# Reading a nanobody interface on a DUF695 protein

Our target is a DUF695 domain-containing protein from Leptonema illini: MGNDLSQIHITESWKVLNLQTGTTNAIVRINEGLSSIKGHPSLSNRIGIAMPLPPEISMDDLNSIEDFLFDSSEASNNRFIIAVIITAPEFREFVLYLNDPSDAIKVIENMKRKYPKWQFQYYVKSDPNWEGYSEFLR

Our starting binder is a nanobody of 118 residues: EVQLVESGGGLVQAGGSLRLSCAASGSISSIKVMRWYRQAPGKQRELVASIYDDGDTIYVDSVKGRFTISRDNAENTLYLQMNSLKPEDTAVYYCWDKRSYSSPESYWGQGTQVTVSS

Predicted complex (target, then binder):
């Protein structure tokens, strides 16, 4: 089922959180503008895209990768939406919500082709209550 | 200061073609990504196509196979070739660019109207 979310007004409102969990420090960017659509029946799956951050990766590399992912999300007409970006010292993770995981998996394969020097791994999880988003709202 | 000026819009019948141009100040060979956006009345601005400095392109699904984004560094110009136009393509089309990934700055043109009649 493809739900056309282009008829729903999606507001961009990014907030930055600094989190410390044990010995790990992370910077979390969360789009609070998605609170109006969290739990939407057509956005019940979560994909986390994780990439290691080796010492040679530059800010230009990171920003290019991020731009490509956001560009791909916009081009999909919100078939997948980036909700959270987690940056720890050794990795970055993009947290996406979507209906059909294949929509994002195709983009991940394009990311691997465009950026063959870097590594990308992902997981898929059913998350109809957006727990992976809501945990950063407190 | 960066300036982007769109041209080539107009009125065209469904099935027709238009070619939009975006003239850029400064050398576009240093630009990291250029895009076309469009905004129909009462709707949010949406991405149409992107072209990256390595030549890779992205298109929104509704225009794939009909529209082609390209850039000409010698003419310092971004193009959007629009074929098989539909009434749903009616919008103001905007040129956009980003010149550095190390800076938050991006630049917009003022827009050019495309109207597709049935």
């Amino acid at each position: 089922m493809g739900n056309d979310l282009s008829q729903i007004h999606i507001t961009e409102s990014w907030k930055v959180l600094n989190l410390q969990t044990g010995t790990t420090n992370a910077i979390v960017r969360i789009n609070e503008g998605l609170s109006s659509i969290k739990g939407h029946p057509s956005l019940s799956n979560r994909i986390g895209i994780a990439m290691p951050l080796p010492p040679e990766i530059s800010m230009d590399d990171l920003n290019s990768i991020e731009d490509f992912l956001f560009d791909s999300s916009e081009a999909s007409n919100n078939r997948f939406i980036i909700a959270v970006i987690i940056t720890a010292p050794e990795f970055r993770e993009f947290v996406l919500y979507l209906n059909d995981p294949s929509d994002a998996i195709k983009v991940i394969e394009n990311m691997k082709r465009k950026y063959p020097k870097w590594q990308f791994q992902y997981y898929v999880k059913s998350d109809p209550n957006w727990e992976g988003y809501s945990e950063f709202l407190r | 200061e960066v300036q982007l000026v769109e041209s080539g819009g107009g009125l065209v019948q469904a099935g027709g073609s238009l070619r939009l141009s975006c003239a850029a100040s400064g050398s576009i060979s240093s630009i990291k990504v250029m895009r076309w956006y469009r905004q129909a009345p009462g709707k949010q601005r949406e991405l149409v196509a992107s072209i990256y400095d390595d030549g890779d392109t992205i298109y929104v699904d509704s225009v794939k196979g009909r529209f082609t984004i390209s850039r000409d560094n010698a003419e310092n110009t971004l193009y959007l070739q629009m074929n098989s136009l539909k009434p749903e393509d009616t919008a103001v089309y905007y040129c956009w660019d980003k010149r550095s990934y190390s800076s938050p700055e991006s630049y917009w043109g003022q827009g050019t109207q495309v109207t597709v009649s049935s």

The site is almost entirely helical. It includes the target's acidic D60, D67, D71 and E74, the polar N63, S64 and S72, the hydrophobic F68 and A75, and the basic K114, along with N77 in a loop. Numbering runs sequentially along each chain, without an antibody scheme.

Every effect we discuss comes from a model's assessment of a predicted interface, so structures and outcomes are both computed, not measured. Each variant makes one replacement in the template, meaning the best design so far, and is compared with it.

## 1. Y101L

We begin in the binder's CDR3, where Y101 lies against the target's D60, N63, S64 and D67, and its backbone hydrogen-bonds to N63. With leucine here, computed binding goes down. The model cannot place this variant reliably, so we have no new contacts to inspect. Perhaps a branched side chain covers this stretch of helix less well than a flat ring.

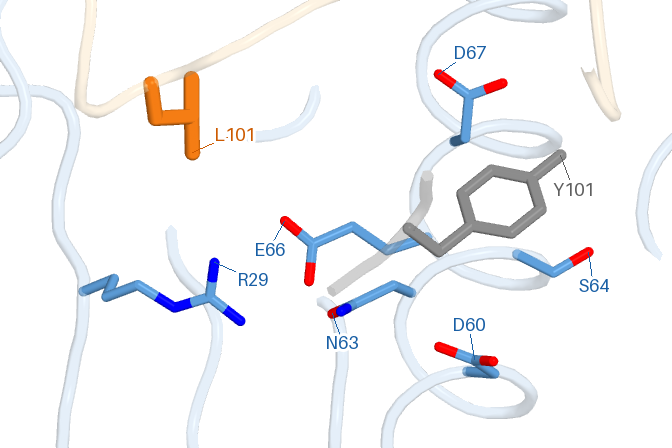
Y101L laid onto the template's pose near target D60, N63, S64 and D67, with the old side chain gray, the new one orange and target residues blue. Here and below, any dashes link polar atoms that lie close in one sampled model; the description keeps to bonds found in a majority of the models.

## 2. Y101H

Next, histidine takes the place of the same tyrosine along the target's D60 to D67 stretch. The result is a large predicted loss, again with an uncertain pose. Being a ring is apparently not enough, and histidine may be too small or too polar.

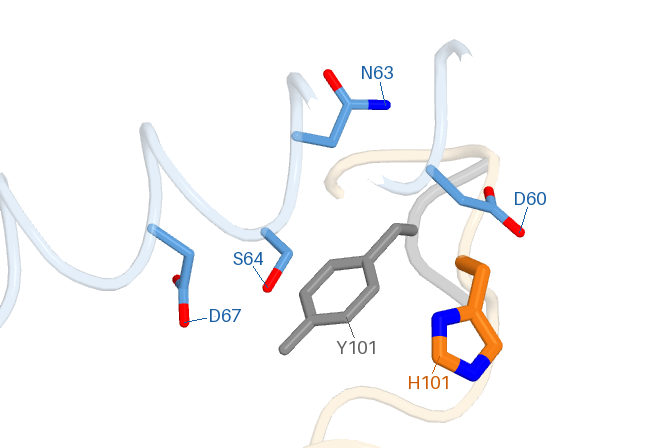
Y101H laid onto the template's pose, with target D60, N63, S64 and D67.

## 3. R35L

In CDR1, the binder's R35 forms salt bridges with the target's D67 and D71. Leucine at this position is computed to be strongly unfavorable, and no dependable pose emerges. The likely cost is the positive charge, since a hydrocarbon offers nothing to two neighboring carboxylates.

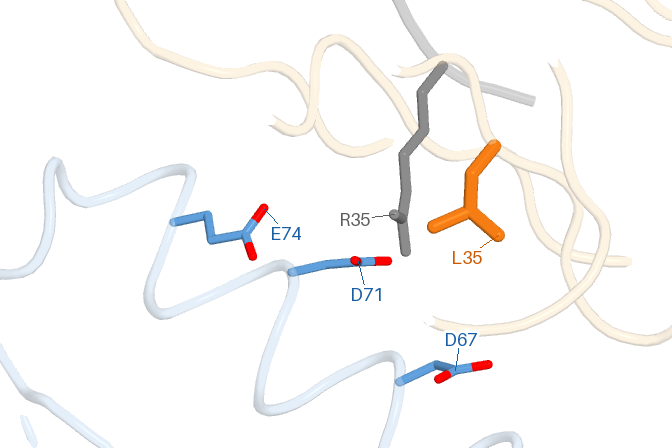
R35L with target D67, D71 and E74.

## 4. Y101F

Now we remove only the hydroxyl from the binder's Y101, whose ring rests on the target helix. Predicted binding is essentially unchanged. F101 keeps the backbone hydrogen bond to N63 and the packing on N63, S64 and D67, though not on D60. Elsewhere, the binder's R35 gains packing on D71, and its Y52 gains a hydrogen bond to D67. The six-membered ring seems to matter more than the hydroxyl. With no advantage to the variant, the template keeps tyrosine.

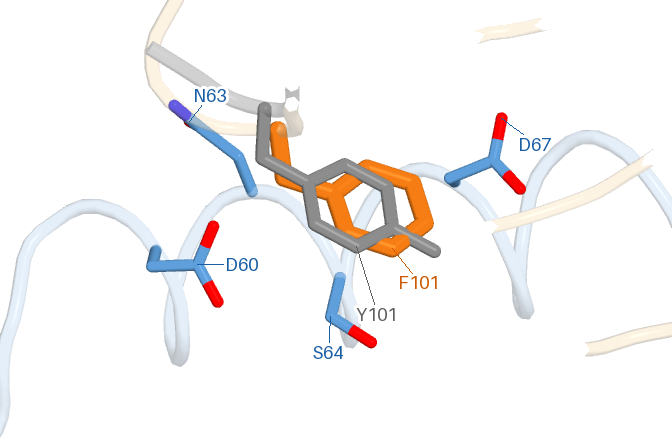
Y101F with target D60, N63, S64 and D67.

## 5. S50T

The binder's S50, in CDR2, hydrogen-bonds to the target's D71, and threonine adds a methyl group to it. Computed binding stays about level. T50 makes the same bond, so the methyl appears to be tolerated without contributing much. We stay with serine.

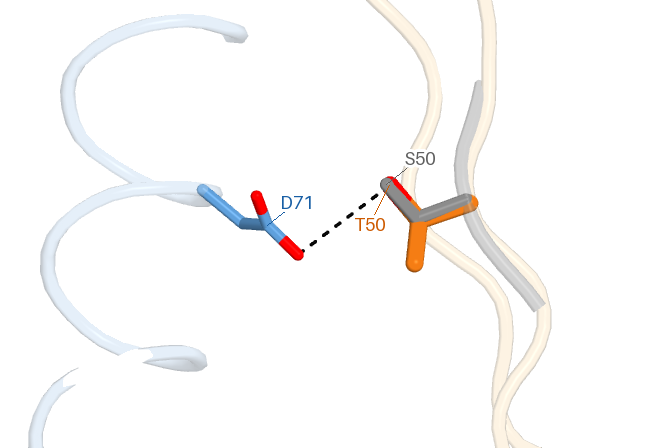
S50T beside target D71.

## 6. S102H

Back in CDR3, the binder's S102 only grazes the target's D60 and N63. When it becomes histidine, predicted binding is sharply reduced, and the model settles on no clear arrangement. Such light contacts do not explain the loss, though a ring might crowd the helix or disturb the loop that carries Y101.

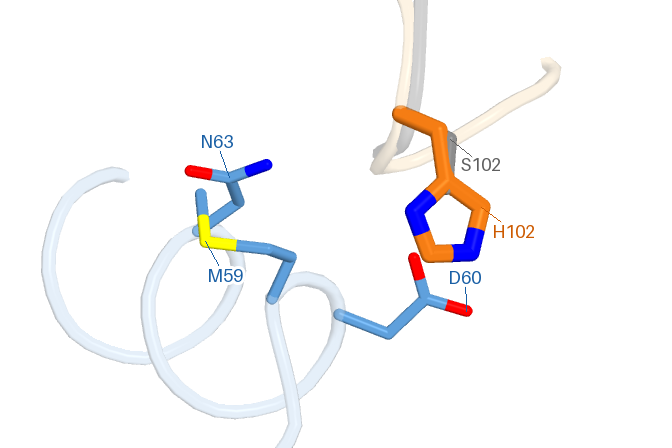
S102H laid onto the template's pose, near target M59, D60 and N63.

## 7. Y52D

The binder's Y52, in CDR2, packs against the target's F68 and K114 and hydrogen-bonds to D71. Aspartate here brings a heavy predicted loss. We have no trustworthy pose, but the chemistry suggests two problems: the aromatic surface is gone, and a negative charge arrives near the acidic D71.

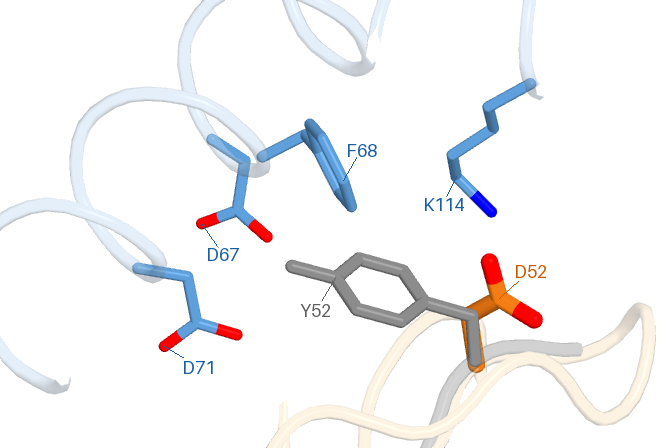
Y52D laid onto the template's pose, with target D67, F68, D71 and K114.

## 8. D54V

Further along CDR2, the binder's D54 makes a salt bridge with the target's K114. We put in valine, and computed binding goes down steeply. The pose is left uncertain. Losing the charge pair is a plausible cause, although valine could also strain the loop.

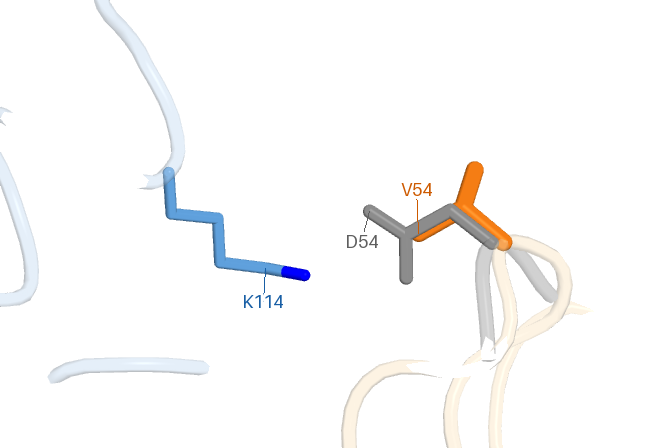
D54V laid onto the template's pose, beside target K114.

## 9. D54N

Asparagine keeps roughly the shape of the binder's D54 but neutralizes this partner of the target's K114. It is computed to be highly unfavorable as well, with no reliable placement. Taken together, the two variants suggest that position 54 needs the negative charge itself.

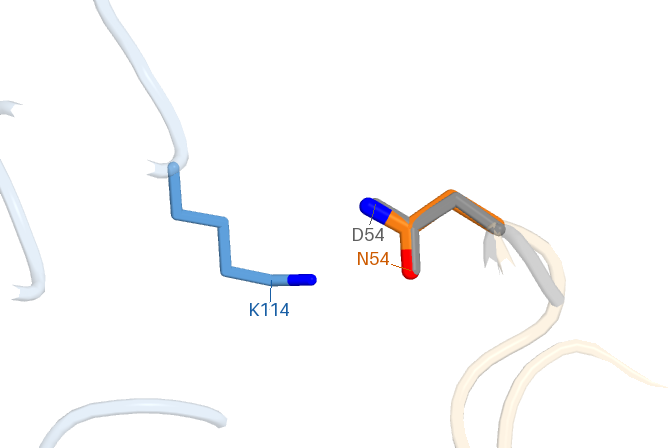
D54N laid onto the template's pose, beside target K114.

## 10. S102F

We return to the binder's S102, at the fringe of the target's D60 and N63, this time with phenylalanine. Predicted binding is greatly reduced, and the pose is unresolved. A polar ring and a nonpolar ring now share an outcome, which points toward limited room or a loop that depends on serine.

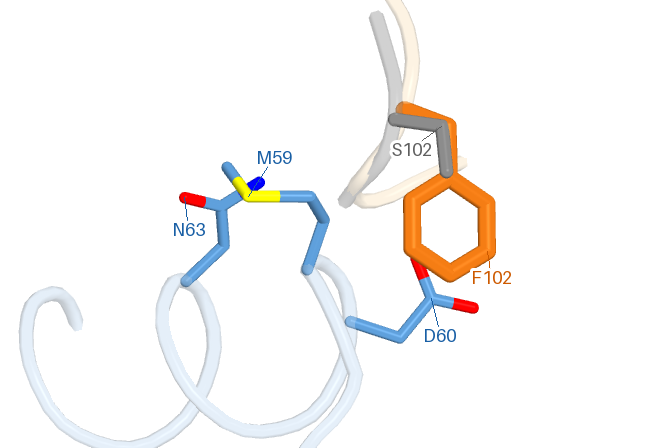
S102F laid onto the template's pose, near target M59, D60 and N63.

## 11. I58V

The binder's I58, in CDR2, sits against the target's F68 and D71. Valine is shorter by a single carbon. The predicted loss is large, and the model is unsure how the partners meet. That carbon may complete a close fit against F68, though the contacts alone hardly account for so big an effect.

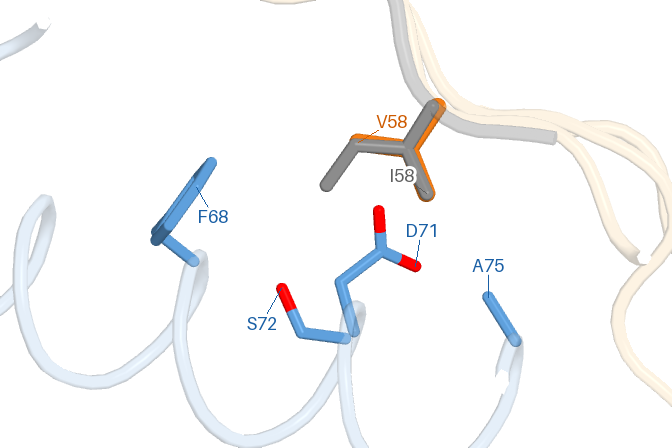
I58V with target F68, D71, S72 and A75.

## 12. D56V

Like D54, the binder's D56 forms a salt bridge with the target's K114. With valine in its place, computed binding goes up. V56 packs against K114 instead of pairing with its charge. Lysine has a long hydrocarbon stem, so one reading is that D54 satisfies the charged tip while valine covers the stem. Two aspartates with the same partner need not be equally valuable. This variant becomes the template.

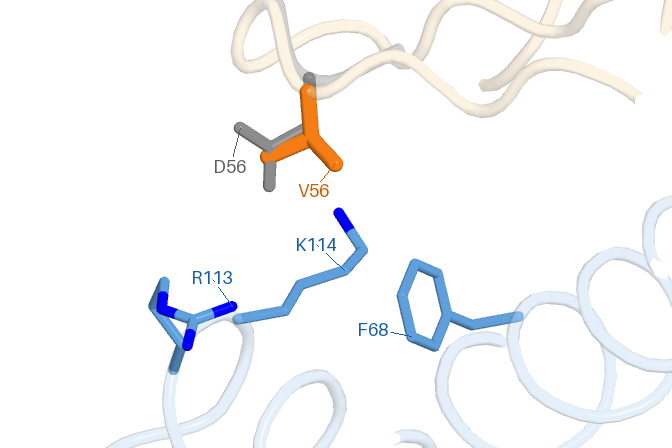
D56V with target F68, R113 and K114.

## 13. R35K

On the template carrying V56, we swap lysine for the binder's R35, the salt-bridge partner of the target's D67 and D71. Here we get a large predicted gain. K35 bridges to D71 alone, and two hydrogen bonds disappear: binder S50 to target D71, and binder S102 to target D60.

The lost contacts do not explain the improvement. Alongside R35L, it suggests that the position needs a positive charge, and that the slimmer lysine may fit better. We carry K35 forward with V56.

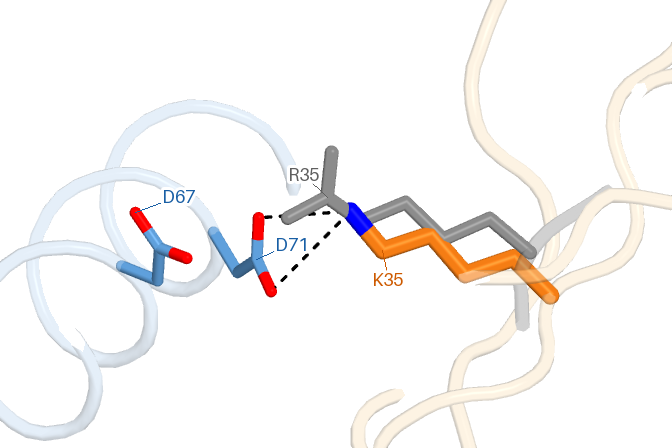
R35K with target D67 and D71.

## 14. Y101R

In this template, the binder's Y101 packs on the target's D60, N63 and S64 and retains its backbone bond to N63. Arginine puts a positive charge near this acidic surface. Predicted binding is markedly reduced.

The nanobody shifts, and R101 now pairs with the target's E12 and packs on E66 and F70. The binder's K32 picks up contacts with target D60, D61 and S64. Meanwhile, binder L47 leaves target A75, and binder D61 loses its salt bridge to target R79. The aromatic ring probably helps hold the original orientation, and the new charge pairs seem not to compensate. Y101 stays.

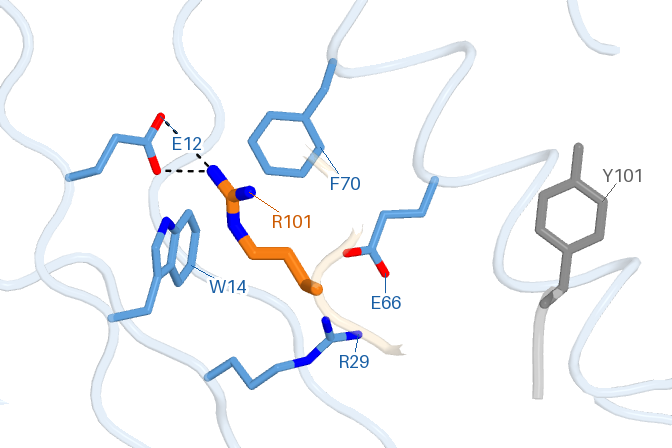
Y101R with the template laid onto the new pose, showing target E12, W14, R29, E66 and F70.

## 15. V33I

The binder's V33, in CDR1, makes no consistent contact with the target. Isoleucine lengthens it by one carbon, and the change is computed to be favorable. I33 reaches the target's D67 and packs against it, while the binder's K98 gains a salt bridge to the same residue. The extra carbon may fill a gap and help settle D67, which K35 does not pair with. We keep this replacement.

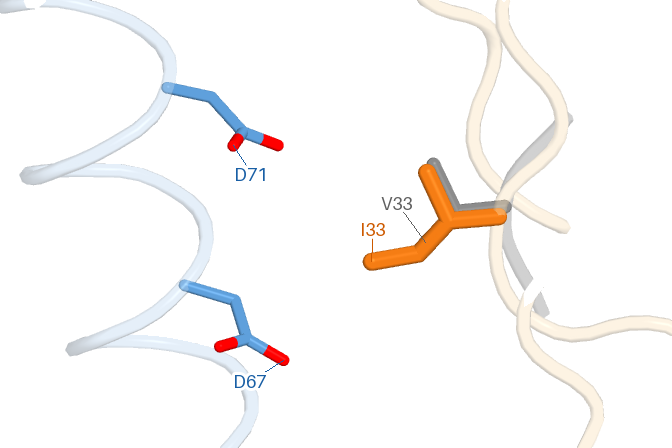
V33I with target D67 and D71.

## What this target wants from a binder

The best design combines V33I, R35K and D56V. Its interface is modelled with confidence, and its predicted binding is far better than at the start.

Here is its sequence: EVQLVESGGGLVQAGGSLRLSCAASGSISSIKIMKWYRQAPGKQRELVASIYDDGVTIYVDSVKGRFTISRDNAENTLYLQMNSLKPEDTAVYYCWDKRSYSSPESYWGQGTQVTVSS

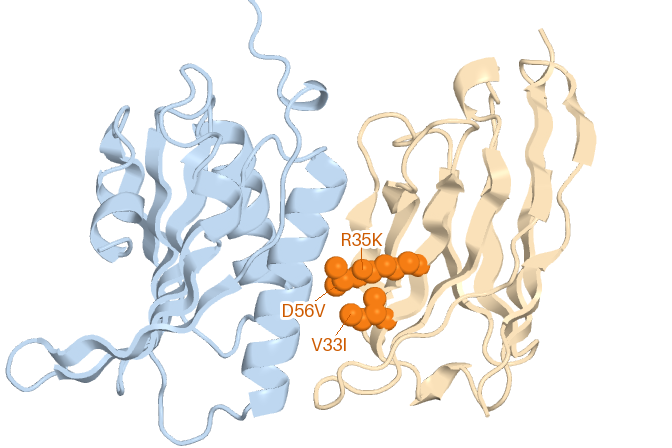
The final complex, with the target pale blue, the binder pale orange and the side chains that differ from the start as orange spheres.

The predictions favor positive charge facing the target's acidic helix, with the binder's K35 paired to D71 and K98 to D67. At position 35, lysine is preferred to arginine, and isoleucine at 33 adds packing nearby. Around the target's F68 and K114, they favor an aromatic Y52, the full length of I58, a negative charge at 54 and a small hydrophobic side chain at 56.

Binder position 101 does best with tyrosine or phenylalanine, while 50 accepts serine or threonine. The framework residues Y37, L47 and V60 pack on the target's E74 and A75 region, but their preferences are untested.

The predictions argue against removing the charge at binder position 35 or 54, putting an acid at 52, shortening 58, placing a ring at 102, or using leucine, histidine or arginine at 101. Above all, they favor charge and close fit in particular places over simply having more salt bridges.